# Side-chain replacements in an antibody Fv against a Legionella protein

The target was a Legionella protein with a bacterial immunoglobulin-like domain.

Target sequence: MKKRIPGIFGFGLILLSALGNAGTQPKFSIINTVRPPALIAPGDIVGAQYLVTNNTLITRELTLVPLTGVQQITAGPNACQNPFVLAHGQSCFLNLVFNSNFANGVHNGPEICKTVAGGGNVPSQFLCSQPSRTDLLNITVQ

Starting heavy and light chains, each numbered sequentially: VH: EVQLLESGGGLVQPGGSLRLSCAASGFTFSDYYMNWVRQAPGKGLEWVSSIYRSGGSTYYADSVKGRFTISRDNSKNTLYLQMNSLRAEDTAVYYCAGVHGELGFSVWGQGTTVTVSS VL: DIQMTQSPSSLSASVGDRVTITCRSSQRIGDDLNWYQQKPGKAPKLLIFVASDLFSGVPSRFRGSGSETDFTLTISGLQPEDSATYYCQQSYSLPLTFGGGTKVEIK

A model of the two together, with the target as the first chain:
Amino acid sequence: MKKRIPGIFGFGLILLSALGNAGTQPKFSIINTVRPPALIAPGDIVGAQYLVTNNTLITRELTLVPLTGVQQITAGPNACQNPFVLAHGQSCFLNLVFNSNFANGVHNGPEICKTVAGGGNVPSQFLCSQPSRTDLLNITVQ
Amino acid sequence: EVQLLESGGGLVQPGGSLRLSCAASGFTFSDYYMNWVRQAPGKGLEWVSSIYRSGGSTYYADSVKGRFTISRDNSKNTLYLQMNSLRAEDTAVYYCAGVHGELGFSVWGQGTTVTVSS
Amino acid sequence: DIQMTQSPSSLSASVGDRVTITCRSSQRIGDDLNWYQQKPGKAPKLLIFVASDLFSGVPSRFRGSGSETDFTLTISGLQPEDSATYYCQQSYSLPLTFGGGTKVEIK
Repeated sequence: MKKRIPGIFGFGLILLSALGNAGTQPKFSIINTVRPPALIAPGDIVGAQYLVTNNTLITRELTLVPLTGVQQITAGPNACQNPFVLAHGQSCFLNLVFNSNFANGVHNGPEICKTVAGGGNVPSQFLCSQPSRTDLLNITVQ
Repeated sequence: EVQLLESGGGLVQPGGSLRLSCAASGFTFSDYYMNWVRQAPGKGLEWVSSIYRSGGSTYYADSVKGRFTISRDNSKNTLYLQMNSLRAEDTAVYYCAGVHGELGFSVWGQGTTVTVSS
Repeated sequence: DIQMTQSPSSLSASVGDRVTITCRSSQRIGDDLNWYQQKPGKAPKLLIFVASDLFSGVPSRFRGSGSETDFTLTISGLQPEDSATYYCQQSYSLPLTFGGGTKVEIK
């Protein structure tokens, strides 16, 4: 029996106040602001949200690297589009849905890369960031 | 330590086939985009092919499209290059090279030599 | 395809000299430019990424600069171990392309 899960972003409100660690920042910060459940049942659909910031000195066009079972939602306040453009220091919210009908779990990412020129939302291998280890997507279907 | 080790090079006649392997150790192989880069004798570096971390997306230089196939097995920490319909101009040292994060080709193997000659 | 033109193709310099190598792209590529050092019989080694960022363990005498179409690798205080061929490489678009190389020799 499949359950319909409300597609509401922002399960529980998380206020993100810690930005801009000096010195060793990744090129793109990807900070978890809504954490999905770690364990879900088959057929469940859950949301996640990250704040993405361009720490590089120039404007970048960015995209999400595809992950099986993960879909980006581009609706919502200050939502990252696909692809999306961030100036230096600018941020947007990466809104994600994991659908367990299409994958048995996800244990990596989200990965954000600059785009390949002329490729639209094709990610370049040469300028990519992921969240910290503890903020990686980590969902098991059981 | 961090290491890439290519194998499978050798002498082959034009029109022949060869399969290169690149064994990775000392790092999380599945986190790296992998590439083949070649260097003909006395010449510069030429990019040959790239493969996504999961193996789902592959890209090729025009000179090798339709003849070469890049693949990876993350469970064995191994990158492959299947080379078919080899030509004299494919003669080169073949390097595997890895990309992670914002870095360029930051991890390189020592190369394996392919010689295509009648 | 983006052509990367390095200049000079070779140079000879003394220990302690300041050496400048240029790389010009046929299109604007932002800062999507890497520099590599290659010694004879060895694999290349990354020196500089995103035009100006020094790779871990690379001596501070190496400096990358420039953007868009004109890029420079500078070695301030050339050392004997810097005898090598240097390559630029654009990461802006596919196919990935390298410059033709610059061979640096010690007098």

All structures and binding outcomes described here are predictions, with no experimental measurements behind them.

1. Heavy Y33V was predicted to weaken binding greatly relative to the starting design, which served as the template. In CDR-H1, Tyr33 had hydrogen-bonded to target Glu111 and lain against Glu111, Gln125 and Cys128. Valine, short and without a hydroxyl, reached only Gln125. Heavy Tyr52 made new contacts with that glutamine, but these apparently could not make up for the lost ring and hydrogen bond.

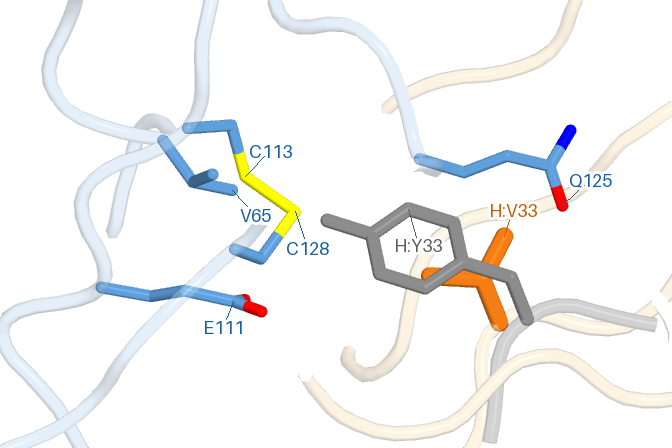
Heavy Y33V is shown near target Glu111, Gln125 and Cys128, with the old side chain gray, the new one orange and target residues blue. These views use one predicted model apiece and draw its polar contacts as dashes; the description keeps to bonds found in a majority of the models.

2. The heavy Y52F variant's predicted engagement with the target remained about steady. Phenylalanine preserved this CDR-H2 residue's contact with target Pro123 and also met Val65. The ring therefore seemed to matter more than the hydroxyl in this template, which was left unchanged.

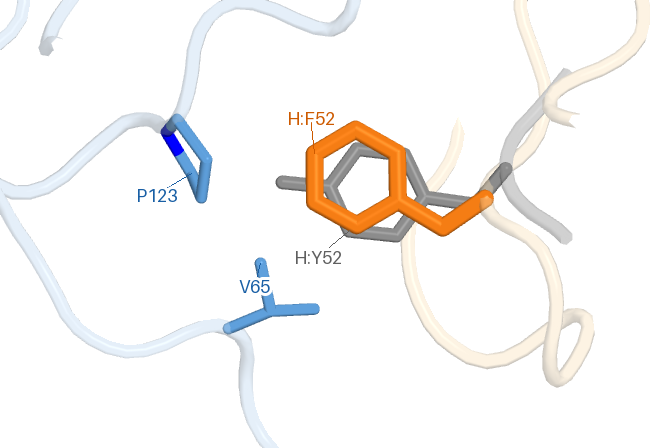
Heavy Y52F is shown with target Val65 and Pro123.

3. Heavy Y52W/E102V weakened predicted binding. Tryptophan stayed against target Pro123 and extended to Pro66, while Val102 in CDR-H3 kept the contact with target Lys27 and added Leu127. The contacts alone did not explain the decline. The larger ring may have fitted poorly, or removing a negative charge near the lysine may have been costly.

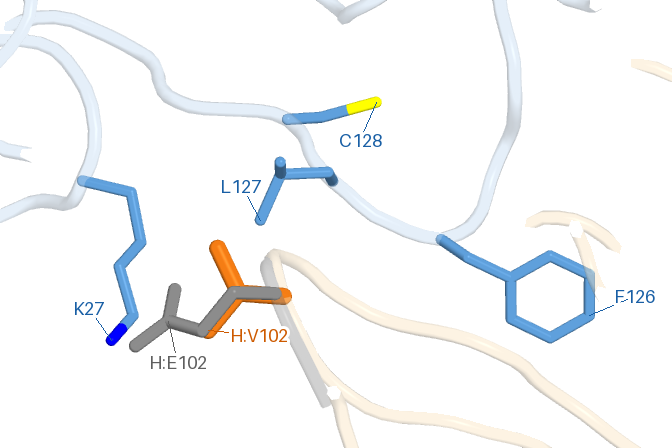
Heavy E102V is shown with target Lys27, Phe126, Leu127 and Cys128.

4. Light L96P was predicted to strengthen binding. Like the leucine before it, this CDR-L3 proline rested against target Phe126, and the backbone of nearby light Ser91 gained a hydrogen bond to target Lys114. Proline restricts backbone rotation, so it may have held the loop in a favorable shape while still offering a nonpolar surface to the aromatic ring. This variant became the template.

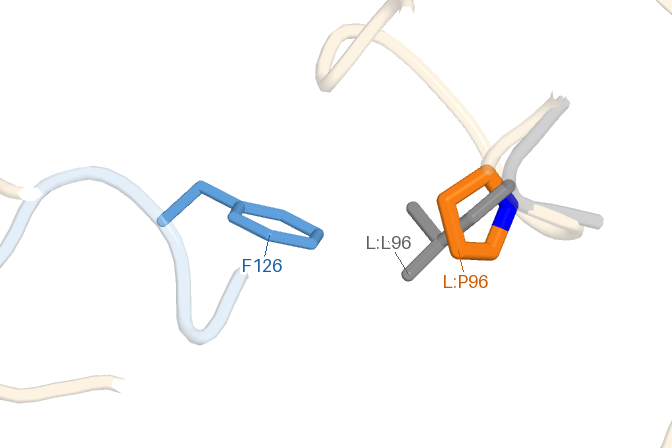
Light L96P is shown beside target Phe126, with the old binder laid onto the new pose.

5. The heavy L103M/light D53W variant was expected to engage the target less well than the template. Position 103 in CDR-H3 only grazed the target with either side chain. Light Asp53 in CDR-L2, however, had formed a salt bridge with target Lys27, whereas tryptophan found no lasting contact. Loss of the charge pair was the likelier cause, although the replacements were not tested separately.

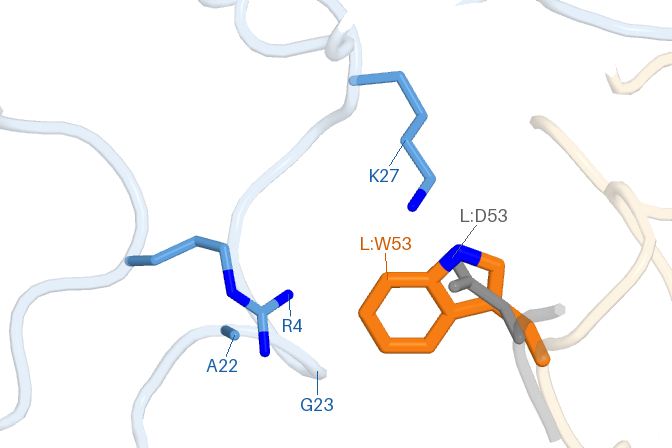
Light D53W is shown with target Arg4, Ala22, Gly23 and Lys27.

6. Light L54S/Y92M lowered predicted affinity. Neither leucine nor serine at CDR-L2 position 54 made sustained contact with the target. In CDR-L3, Met92 retained both the tyrosine's packing against target Ala117 and its backbone hydrogen bond to that residue. The contacts thus offered no clear explanation, and this variant alone could not show which replacement was responsible.

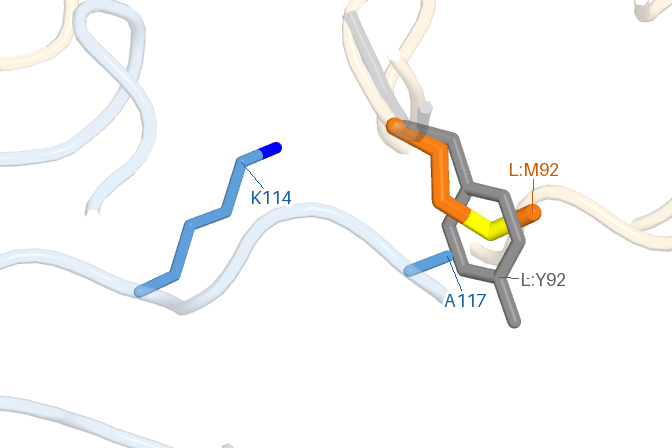
Light Y92M is shown with target Lys114 and Ala117.

7. The predicted effect of heavy V99P/L103E was to weaken binding. Proline kept the valine's contacts with target Gln125 and Phe126, and Glu103 only brushed Phe126. Elsewhere, heavy Tyr59 lost contact with target Val122, and light Ser91 lost its hydrogen bond to target Lys114. A constrained backbone or an unpaired charge in CDR-H3 may have disturbed the fit beyond the loop itself.

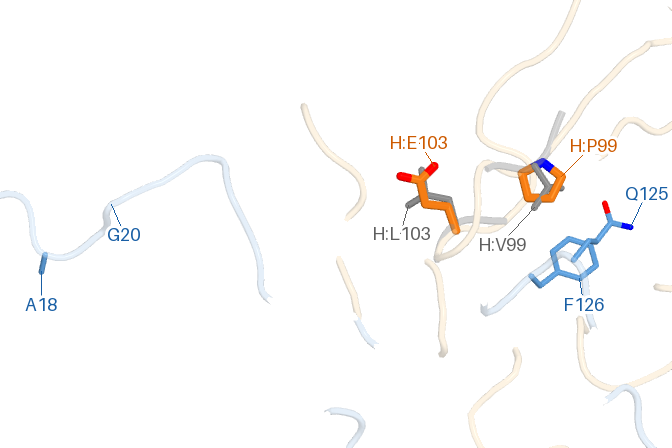
Heavy V99P/L103E is shown with target Ala18, Gly20, Gln125 and Phe126.

8. The heavy Y52H/light L94M variant's modelled engagement with the target faded. In the current template, Tyr52 lay against target Pro123 and hydrogen-bonded to its backbone; histidine met Val65 instead. Light Met94 in CDR-L3 preserved the leucine's contact with target Val116. The Fv shifted, separating heavy Tyr33 from target Cys128 and heavy Tyr59 from target Val122. The smaller, more polar ring may have been a poorer partner for the proline, though a contribution from Met94 could not be excluded.

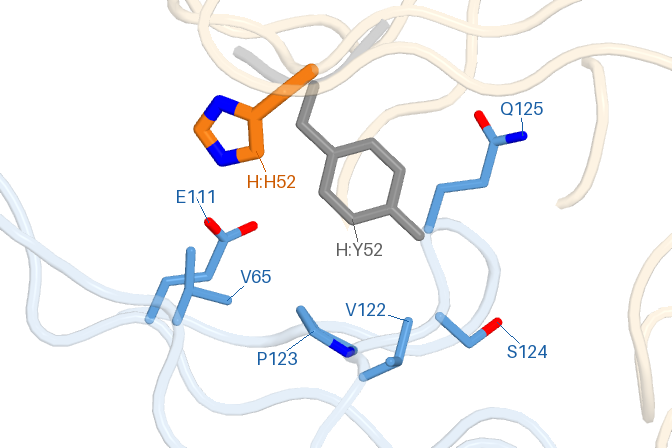
Heavy Y52H is shown near target Val65, Val122, Pro123 and Gln125.

9. Heavy L103F/light Y92P was predicted to reduce binding. Phe103 gained a contact with target Ala18. Pro92 kept the backbone hydrogen bond to target Ala117 but no longer packed against it, and neighboring light Ser91 lost its bond to target Lys114. Proline may have constrained this part of CDR-L3 unfavorably, but the effect of Phe103 was not isolated.

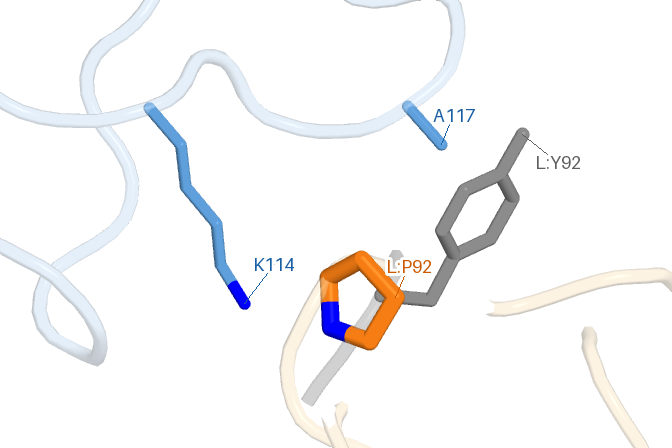
Light Y92P is shown with target Lys114 and Ala117.

10. Light D31Y left predicted binding much as it was. This CDR-L1 position gave up a salt bridge with target Arg60 and placed a ring against target Ile58 instead. The nonpolar contact may have compensated for the charge pair, or neither may have contributed much. The template kept Asp31.

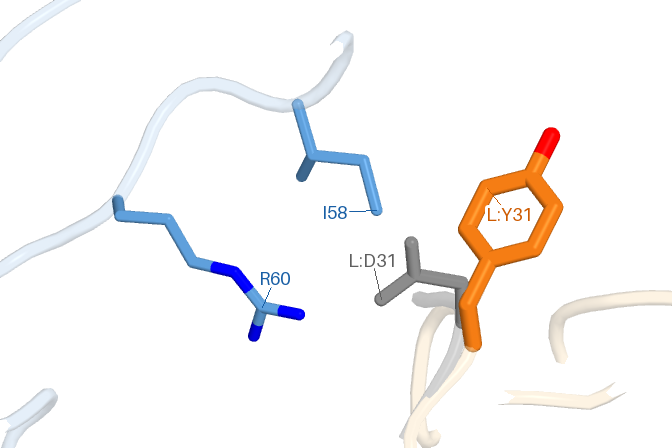
Light D31Y is shown with target Ile58 and Arg60.

11. The heavy R53L variant's grip on the target was predicted to loosen. Arg53 in CDR-H2 had lain along target Glu111 and formed a salt bridge with it. Leucine scarcely reached the glutamate, and the Fv settled into a different position. This suggested that a long, positively charged side chain helped to anchor the heavy chain.

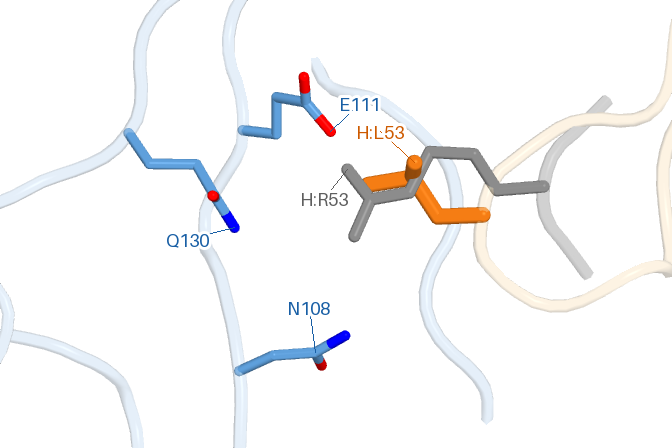
Heavy R53L is shown with target Asn108, Glu111 and Gln130.

12. Light L54F/S93D weakened modelled binding. Position 54 again had no persistent target contact. In CDR-L3, Asp93 pressed against target Ala117, which serine had only skimmed. The Fv moved, and the backbone of light Tyr92 exchanged its hydrogen bond to Ala117 for one to target Lys114. A carboxylate beside a nonpolar residue may have unsettled the loop, although an indirect effect of Phe54 remained possible.

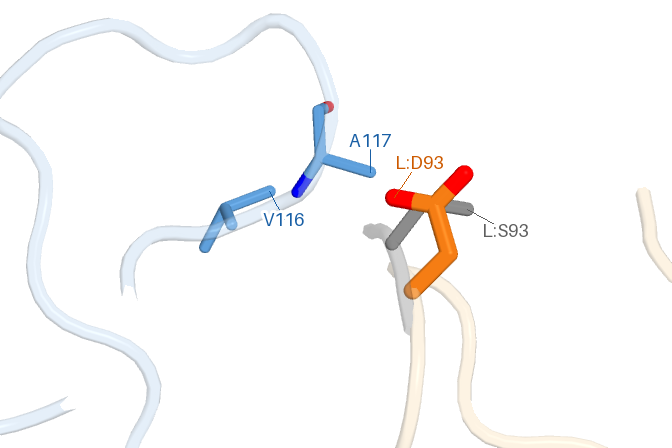
Light S93D is shown with target Val116 and Ala117.

13. Light N34M/Q89W was predicted to impair binding. Asn34 in CDR-L1 and Gln89 in CDR-L3 had made only glancing contact with target Phe126, and both larger replacements packed against it. Light Ser91, however, lost its hydrogen bond to target Lys114. These positions usually lie near the junction of the heavy and light chains, so the added bulk may have crowded the pocket around the phenylalanine.

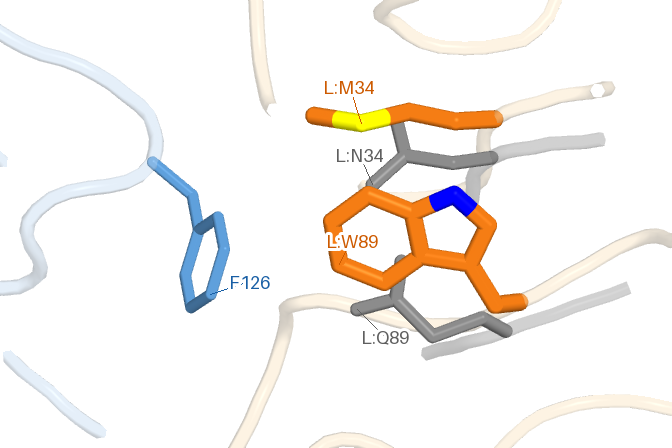
Light N34M/Q89W is shown with target Phe126.

14. With light Y92M alone, predicted engagement with the target declined. Methionine again preserved the packing and backbone hydrogen bond at target Ala117, so the contacts did not reveal why. The result did show that this replacement was sufficient to lower predicted binding without the L54S that accompanied it in variant 6. A flexible, uncharged side chain was apparently a poor substitute for the ring.

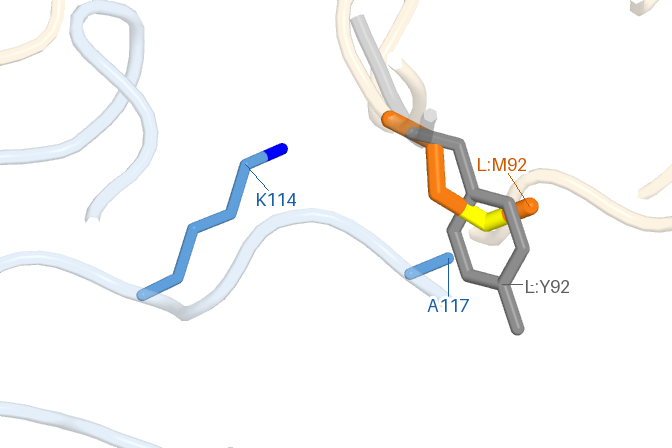
Light Y92M, as a single replacement, is shown with target Lys114 and Ala117.

15. Heavy F105M/light Y92D strengthened predicted binding. Met105 in CDR-H3 maintained the contact with target Phe126, and light Gln89 now also lay against that ring. Asp92 gave up packing against target Ala117 but kept the backbone hydrogen bond to it. It also formed a salt bridge and a backbone hydrogen bond with target Lys114, while light Ser91 lost its bond to that lysine. Unlike methionine or proline at position 92, aspartate could complement the lysine's charge, and Met105 may have eased the fit around Phe126. Their contributions were not separated, and both entered the template.

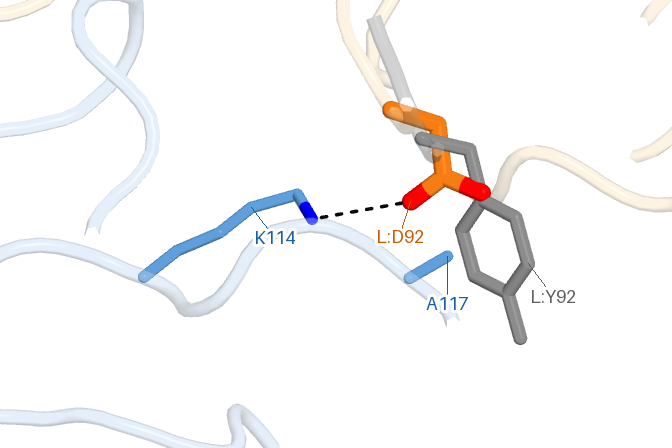
Light Y92D is shown with target Lys114 and Ala117.

16. The predicted effect of heavy R53K/E102D was to tighten binding further. Lys53 lost arginine's packing against target Glu111 but, unlike leucine in variant 11, preserved the salt bridge. Asp102 stayed against target Lys27 and formed a salt bridge that glutamate had not made, perhaps because the shorter side chain placed its carboxylate better. Both replacements conserved charge, and neither could be credited alone. The pair was carried forward.

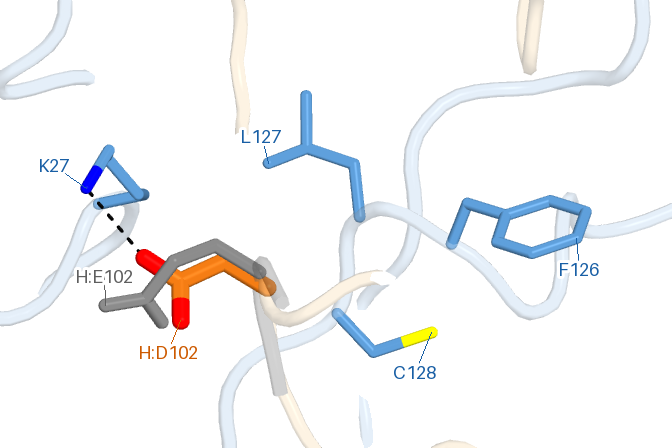
Heavy E102D is shown with target Lys27, Phe126, Leu127 and Cys128.

Variant 16 was the best design overall, combining heavy R53K/E102D/F105M with light Y92D/L96P. It was predicted to bind far better than the starting design, and its interface was modelled with confidence.

Final heavy and light chains: VH: EVQLLESGGGLVQPGGSLRLSCAASGFTFSDYYMNWVRQAPGKGLEWVSSIYKSGGSTYYADSVKGRFTISRDNSKNTLYLQMNSLRAEDTAVYYCAGVHGDLGMSVWGQGTTVTVSS VL: DIQMTQSPSSLSASVGDRVTITCRSSQRIGDDLNWYQQKPGKAPKLLIFVASDLFSGVPSRFRGSGSETDFTLTISGLQPEDSATYYCQQSDSLPPTFGGGTKVEIK

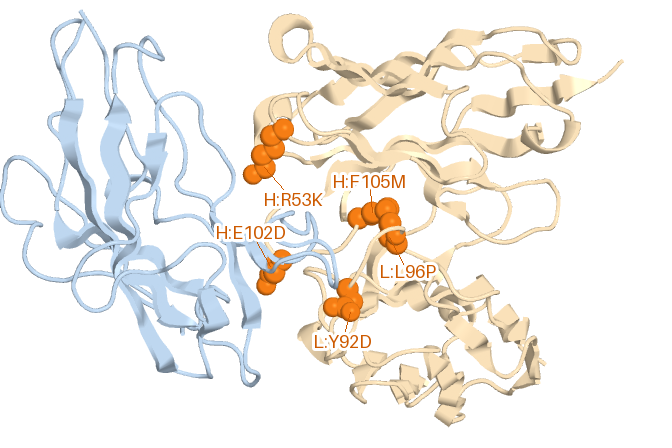
The whole final complex is shown with the target pale blue, the binder pale orange and the side chains that differ from the start as orange spheres.

The predictions favored a binder that enclosed the target loop bearing Gln125 and Phe126. Gln125 received hydrogen bonds from heavy Asn35 and Ser50, while Phe126 lay among heavy Val99 and Met105 and light Gln89, Ser91 and Pro96, all of modest size. Heavy position 33 favored tyrosine, which spanned target Glu111, Gln125 and Cys128. Heavy position 52 accepted tyrosine or phenylalanine against target Pro123. Heavy Tyr59 and light Leu94 covered target Val122 and Val116, and backbone hydrogen bonds joined heavy Gly101 to target Cys128 and light Asp92 to target Ala117.

Around this center, the predictions favored complementary charges: lysine or arginine at heavy 53 for target Glu111, aspartates at heavy 102 and light 53 for target Lys27, and aspartates at light 32 and 92 for target Lys114. The pairing of light Asp31 with target Arg60 appeared replaceable.

The predictions argued most clearly against valine at heavy 33, leucine at heavy 53 and methionine at light 92. Less certainly, because the evidence came from paired replacements, they disfavored removing the acids near target Lys27, adding bulk at light 34 and 89, and placing histidine or tryptophan at heavy 52, proline at heavy 99 or light 92, or aspartate at light 93.